A helical tyrosine, flanked by phenylalanines, glutamates and lysines, lay at the centre of the site addressed on a DUF1871 domain-containing protein from Paenibacillus. The binder was an antibody Fv, mutated in successive steps. All structures were computed rather than measured, as was every judgement of whether binding rose, fell or held.

Target sequence: MDKNLNEIKEIINEWNPIKIEPLLDDEYTVEVQLINDYLQKHEDITFSDLGEKINDIFDNKFKGYFIKTEESFYIAKKILKTK

Starting Fv: VH: QVQLQESGPGLVKPSETLSLTCTVSGGSIVNGNHIWGWIRQPPGKGLEWIGSIYNIGRTKYNPSLKSRVTISVDTSKNQFSLKMNSMTAADTAVYYCARLPSLPGSSSDSDSDGLDEYWGQGTLVTVSS VL: QSALTQPPSVSGAPGQRVAISCTGSSAYVDNDLIVHWYQQLPRTAPKLLIYGDDERPSGVPDRFSGSQSGTSASLVITGLQPEDEADYFCQSLILSLTAKVFGTGTKVTVL

Co-folded model of the target and the binder:
């Protein structure tokens, strides 16, 4: 298993931006994979670039339930710290 | 250029409701993903965030105040407003409306980029009998 | 009990360097901060000085710089000038509170 993928999953599940209750461990699997794929393709990414990408991923998947905010930029910083 | 102006009463009696309005000119509240907020400052003290409105009609409030605060938008007048119930002497402060800074990528409008911030001049609200 | 604590005051002579810390409380802050800094001149509204930890808006002199590490941040003023005498506030989003919080504020005095 990819160590980075599992760390991203833990961060995203803890954040739970849609506030799903109860949250299943695999609820955000697609979003986590998209984030990981984006990181693999962009080796010099900033937290601003990743935060914007996280907002776009969740907005596309959860239109009407997700609000783009500054929270994603804090999540991006957290994810980049694990690399 | 975007300009913000607070309007409302300068004096409020204890237990009554404060109503303030912020009029935005030179830009549109509905365009982009800007953050529109209310902040207050008791005389001689620090700044306290009261609440913000993201994406029209979506609000976040300071947890210590949220039981008595409502922020709303009137898109037809390009205004956003603050109501604060049950005012006490401790609520005496200068009240500011502002467009708060956003991080890159959280705005996509034709205004200045989301890095600019704007504050009103502030309005003193005194709570006194 | 404030989530973001600053020293109440710092001072320096013209031309000197001063630094202002902004420290996240362990009671509330468990992740890296993203910090904005505001300058407030007497009887005026706050003005954005630094955003996103270390970026300067257009028109802010390069003698102002910001940095961030973990749950703390710092604003540095080099070449201190009389017009820098003001109150300075850090500001961040505190995720555990879902709230924007201003720091306790620092008065800079130019001697």
């Amino acid at each position: 298993m990819d160590k980075n993928l599992n760390e991203i999953k833990e961060i995203i599940n803890e954040w739970n931006p849609i506030k799903i209750e109860p949250l299943l461990d695999d609820e955000y699997t697609v979003e986590v994979q998209l984030i990981n794929d984006y990181l693999q393709k962009h080796e010099d990414i900033t937290f601003s670039d990743l935060g914007e990408k996280i907002n776009d991923i969740f907005d596309n998947k959860f239109k009407g339930y997700f609000i783009k905010t500054e929270e994603s930029f804090y999540i991006a910083k957290k994810i980049l710290k694990t690399k | 250029q975007v300009q913000l102006q607070e309007s409302g009463p300068g004096l409020v009696k204890p237990s009554e409701t404060l109503s303030l309005t912020c009029t935005v000119s030179g830009g549109s509240i509905v365009n982009g993903n800007h953050i529109w907020g209310w902040i207050r400052q008791p005389p001689g003290k620090g700044l306290e965030w009261i609440g913000s409105i993201y994406n029209i009609g979506r609000t976040k409030y300071n947890p210590s105040l949220k039981s008595r605060v409502t922020i709303s938008v009137d898109t037809s007048k390009n205004q956003f407003s603050l109501k604060m119930n049950s005012m006490t002497a401790a609520d005496t402060a200068v009240y500011y409306c502002a467009r708060l800074p956003s991080l890159p990528g959280s705005s996509s409008d034709s205004d200045s980029d989301g890095l600019d911030e704007y504050w009103g001049q502030g309005t003193l609200v005194t709570v006194s009998s | 009990q404030s989530a973001l604590t600053q020293p109440p005051s710092v001072s320096g002579a013209p031309g000197q360097r001063v630094a202002i810390s902004c420290t996240g409380s362990s009671a509330y802050v468990d992740n890296d901060l993203i910090v904005h800094w505001y300058q407030q001149l007497p009887r005026t509204a706050p003005k954005l000085l630094i955003y996103g930890d270390d970026e300067r808006p257009s028109g802010v002199p390069d003698r102002f710089s910001g940095s961030q590490s973990g749950t703390s941040a710092s604003l540095v003023i080099t070449g201190l000038q009389p017009e820098d005498e003001a109150d300075y506030f850090c500001q961040s989003l505190i995720l555990s509170l879902t709230a924007k919080v201003f720091g306790t504020g620092t008065k800079v005095t130019v001697l």

Numbering is sequential along each chain; binder residues carry VH or VL, and unprefixed residues belong to the target. In the starting design, the first lead, VL I34 packed against F47, F73, Y74 and K77, while CDR-L3 met E70, E71 and Y74. VL aspartates paired with K77 and K81, and VH reached the loop bearing I67 and T69.

The first mutant combined VH L103F and VL S92K, replacing a CDR-H3 leucine that lay on F73 and a CDR-L3 serine hydrogen-bonded to Y74. It was predicted to grip the target less well. The phenylalanine added K68 and T69, but the lysine only grazed Y74, and the shifted pose drew VL I34 off both target phenylalanines, a plausible cost.

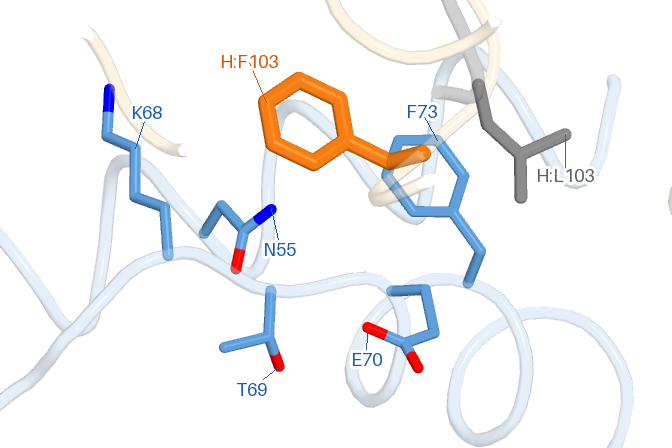
VH L103F near target K68, T69 and F73, with the old side chain gray, the new orange and the target blue. Only one of the repeated predictions is pictured each time, with dashes for its possible hydrogen bonds; the discussion ignores those that don't recur across predictions.

VH Y54W, at a CDR-H2 tyrosine touching T69 and hydrogen-bonding to E70, was paired with VL S92P, again at the partner of Y74. Predicted affinity trailed that of the current lead by a wide margin. No reliable pose emerged, although both substitutions removed a hydroxyl and proline also constrains the backbone.

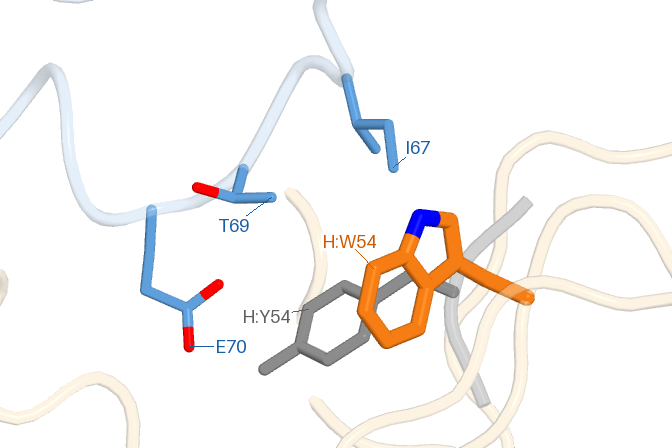
VH Y54W, overlaid on the earlier pose, beside target I67, T69 and E70.

VH Y54I, VH R58I and VL S92N altered residues contacting T69 and E70, I67, and Y74, respectively. The predicted outcome was a loss of affinity. VH I58 and VL N92 kept their partners, but VH I54 found none, and the pose moved, breaking the VL D32 salt bridge to K81. Either loss may have contributed.

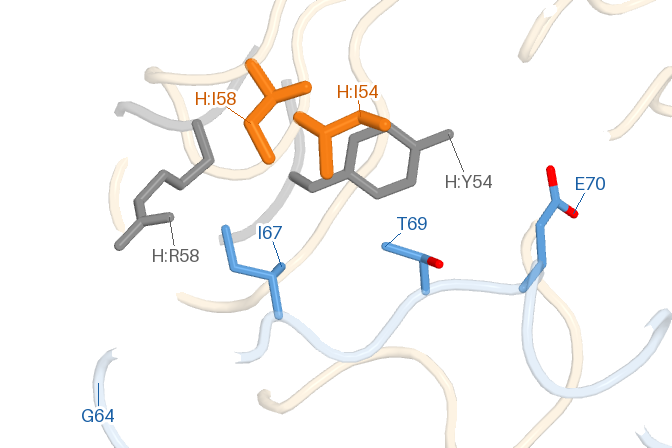
VH Y54I and R58I with target I67, T69 and E70.

VL S92W alone replaced the serine bonded to Y74. This mutant greatly underperformed the current lead in predicted binding. Tryptophan made no lasting contact, and the backbone hydrogen bond from VL I34 to Y74 disappeared, suggesting that the indole was too bulky here.

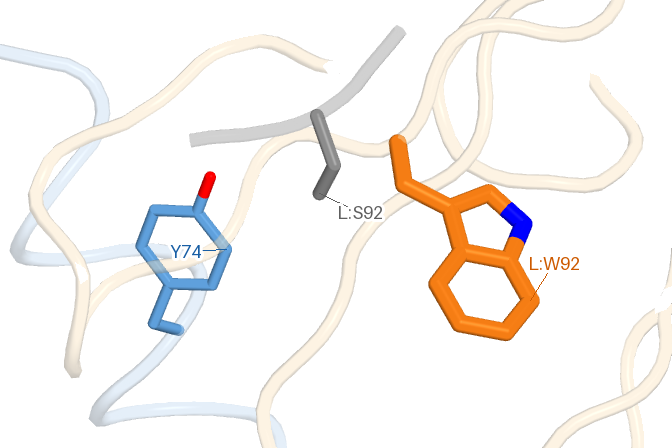
VL S92W and target Y74.

VH L103R changed the leucine on F73, and VL D32L the CDR-L1 aspartate paired with K81. Judged against the current lead, they improved predicted binding, and both were carried forward. Arginine kept F73 and formed a salt bridge with E52, despite the nearby positive K68. Leucine exchanged its predecessor's salt bridge for packing along K77, K78 and K81, whose long aliphatic stems can accommodate nonpolar groups. The two contributions could not be separated.

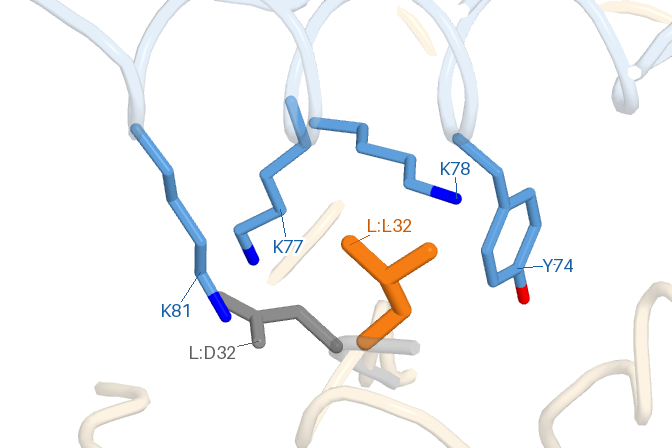
VL D32L among target Y74, K77, K78 and K81.

VH I56V shortened a residue resting on I67, while VH G105I enlarged one that scarcely reached S48. In the modelled complex, the mutant bound about as favorably as the current lead, which was retained. Valine still met I67 and isoleucine reached F73, but lost hydrogen bonds to E71 and K81 perhaps offset any benefit.

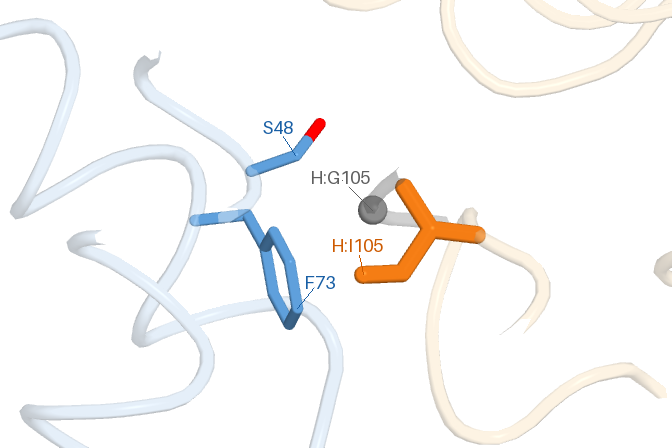
VH G105I with target S48 and F73.

Next came VH N33Y, at a CDR-H1 residue brushing I67 and K68; VL D53P, at the salt-bridge partner of K77; and VL L95K, at a leucine against E71 and Y74. The model indicated a weaker grip. Tyrosine hydrogen-bonded to D59, but proline made no stable contact, lysine hardly touched Y74, and the displaced pose separated VH R103 from E52. These losses probably outweighed the new bond.

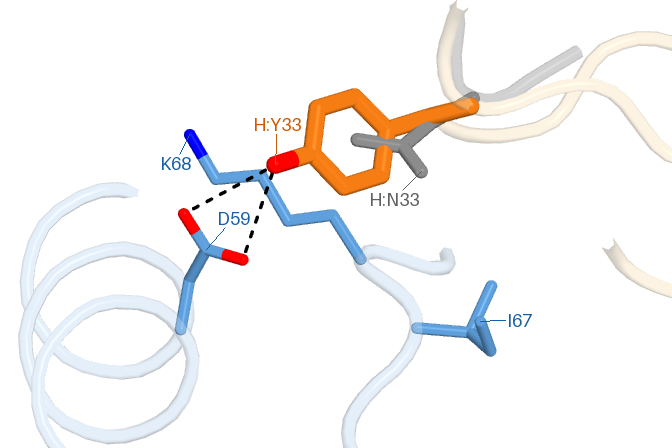
VH N33Y near target D59, I67 and K68.

VL I34Q substituted the isoleucine set among F47, F73, Y74 and K77. Its computed affinity fell far short of the current lead's. No dependable pose was obtained; a polar amide presumably suited this aromatic patch poorly.

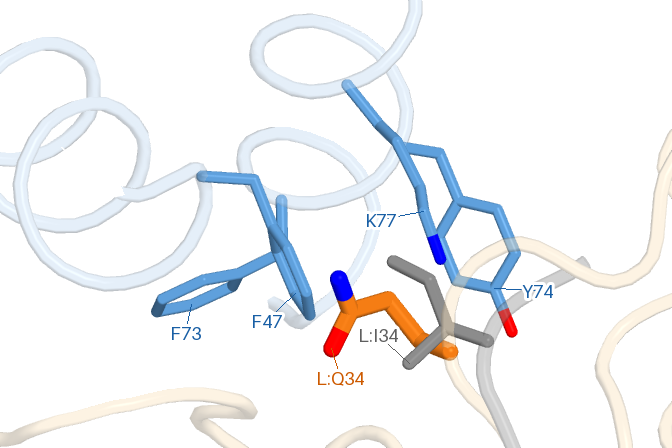
VL I34Q, overlaid on the earlier pose, with target F47, F73, Y74 and K77.

VL G52N added a side chain in CDR-L2, where glycine had only skimmed F47. A gain of affinity was predicted, and the mutant became the current lead. Asparagine packed against F47 and F73, apparently filling space at the rim of the patch, while VH R103 packed more extensively, against E52, K68 and T69.

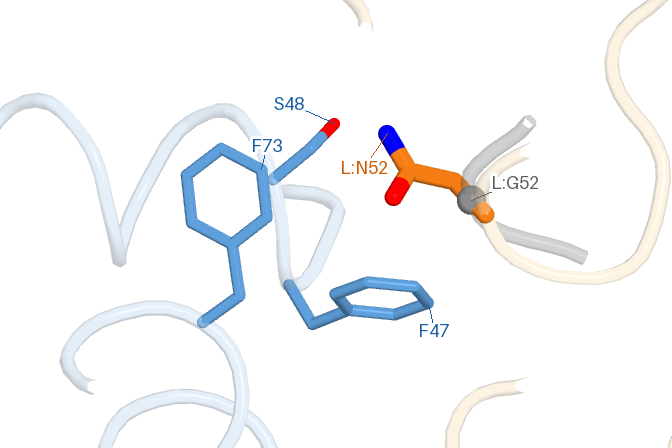
VL G52N beside target F47, S48 and F73.

VL I34L and VL S92G changed the isoleucine on the aromatic patch and the serine bonded to Y74. The pair underperformed the current lead in modelled binding. Leucine retained the three aromatics but lost K77 and the backbone bond to Y74, glycine held nothing, and the pose shifted. Side-chain shape, the missing hydroxyl or both could have been responsible.

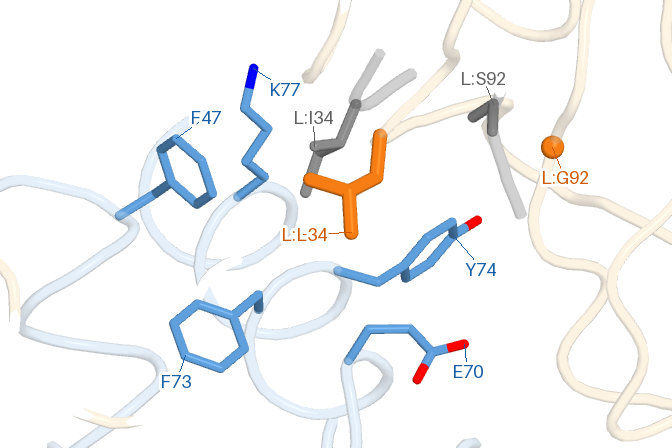
VL I34L and S92G with target F47, F73, Y74 and K77.

VL L33D, at a residue whose backbone bonded to K77, accompanied VL I34M on the aromatic patch. Relative to the current lead, predicted binding was sharply diminished. Aspartate formed salt bridges with K77 and K81, but methionine lost F47 and the backbone bond to Y74, and the pose changed. The added charge pairs seemingly could not compensate for disturbed packing.

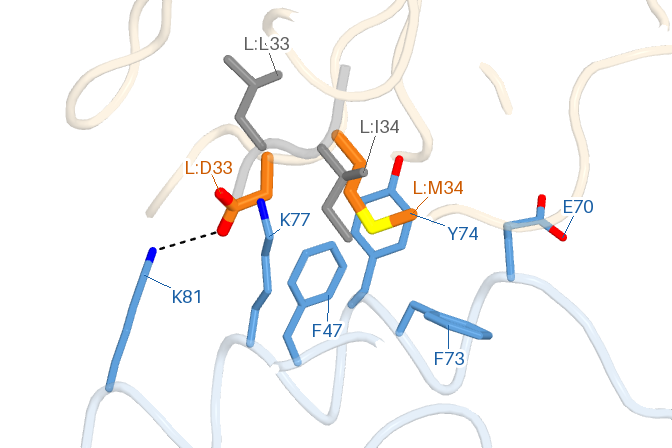
VL L33D and I34M among target F47, F73, Y74, K77 and K81.

VL D30T replaced a CDR-L1 aspartate that held a salt bridge to K78 and a backbone hydrogen bond to K81. The mutant was computed to bind less favorably than the current lead. Threonine kept neither contact, consistent with a preference for negative charge beside these lysines.

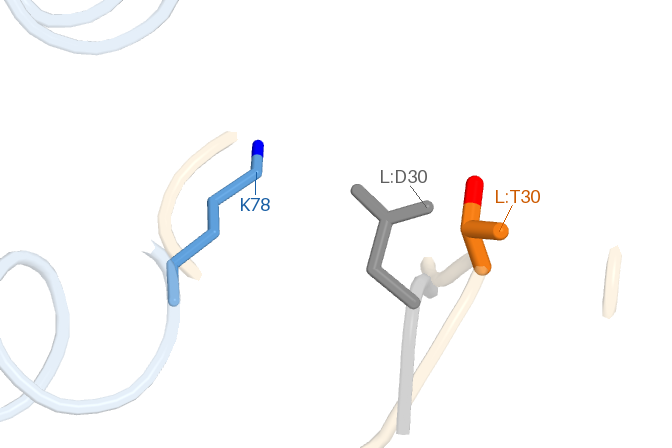
VL D30T and target K78.

VL I34D placed a carboxylate where isoleucine contacted F47, F73, Y74 and K77. The expected grip was much poorer. No credible pose resulted, probably because burying a charge against aromatic rings is costly, even with a lysine nearby.

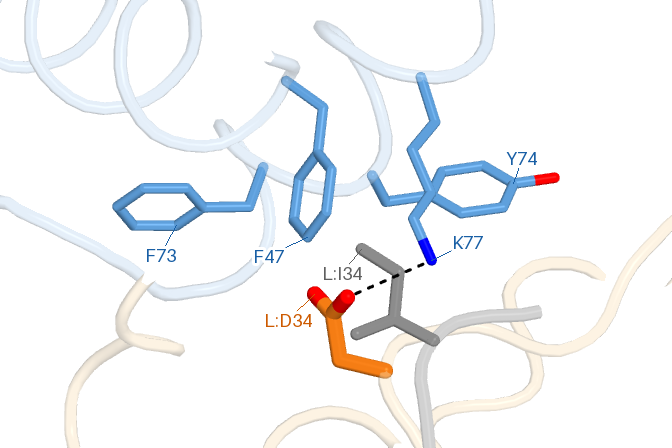
VL I34D with target F47, F73, Y74 and K77.

VH S102T changed a residue bonded backbone to backbone with E70, VL L32A trimmed the leucine then lying on K77 and K78, and VL E55L altered a position without stable target contact. Predicted affinity exceeded that of the current lead, and all three were kept. Threonine preserved the bond, alanine packed on Y74 and K77, and VL L55 remained unengaged. VL L95 also reached I75. A closer fit of CDR-L1 was possible, but the contacts did not clearly explain the gain.

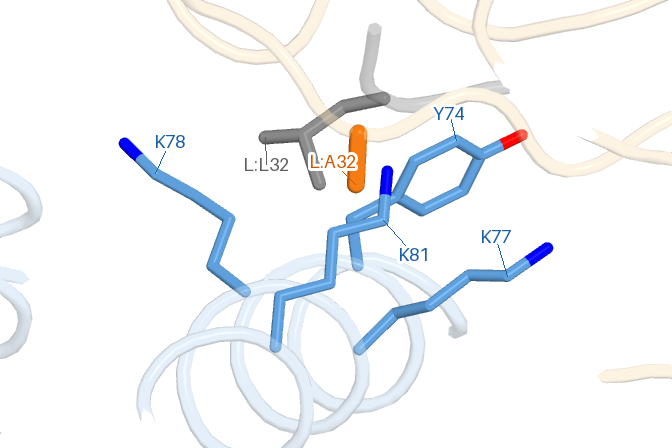
VL L32A near target Y74, K77, K78 and K81.

VH S106N, at a serine marginally touching E52, was combined with VL I34Q on the aromatic patch. The prediction was a large loss of affinity. Asparagine made no persistent contact, while glutamine kept the aromatics and the backbone bond but lost K77. Given its earlier result alone, glutamine was the likelier cause: touching the rings evidently did not ensure a favorable fit.

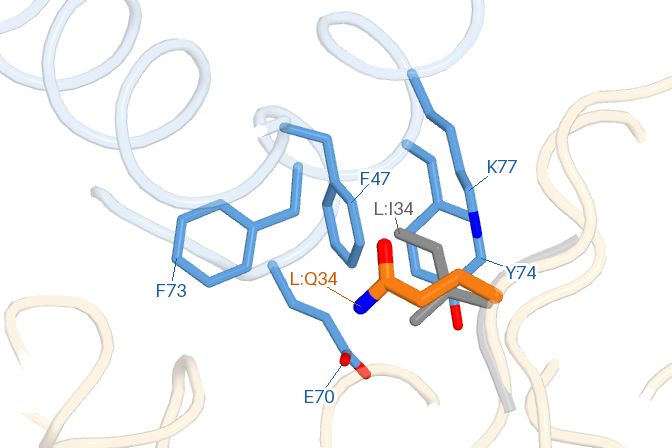
VL I34Q with target F47, E70, F73, Y74 and K77.

The best design carried VH S102T and L103R with VL D32A, G52N and E55L. It was predicted to bind far better than the starting Fv, with a confidently modelled interface.

Final Fv: VH: QVQLQESGPGLVKPSETLSLTCTVSGGSIVNGNHIWGWIRQPPGKGLEWIGSIYNIGRTKYNPSLKSRVTISVDTSKNQFSLKMNSMTAADTAVYYCARLPTRPGSSSDSDSDGLDEYWGQGTLVTVSS VL: QSALTQPPSVSGAPGQRVAISCTGSSAYVDNALIVHWYQQLPRTAPKLLIYNDDLRPSGVPDRFSGSQSGTSASLVITGLQPEDEADYFCQSLILSLTAKVFGTGTKVTVL

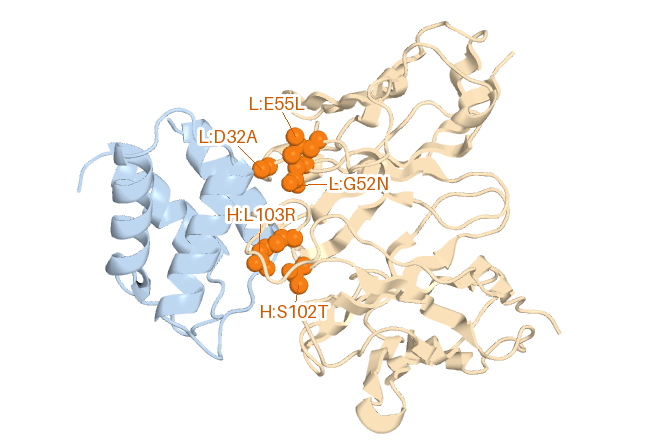
The final complex, with the target pale blue, the binder pale orange and side chains differing from the start as orange spheres.

Overall, the predictions favored a nonpolar anchor, VL I34, on F47, F73, Y74 and K77, with VL N52 packing alongside and the small hydroxyl of VL S92 bonded to Y74. Around this centre they favored complementary charge: VL D30 and D53 toward K78 and K77, VL K100 toward E70, and VH R103 spanning F73 and E52. Alanine at VL 32 and arginine at VH 103 featured in improved designs, though neither was tested alone. The predictions argued against polar or charged residues at VL 34, bulk at VL 92, and new salt bridges gained at the expense of the central packing; even leucine and methionine at VL 34 appeared only in mutants computed to bind more weakly.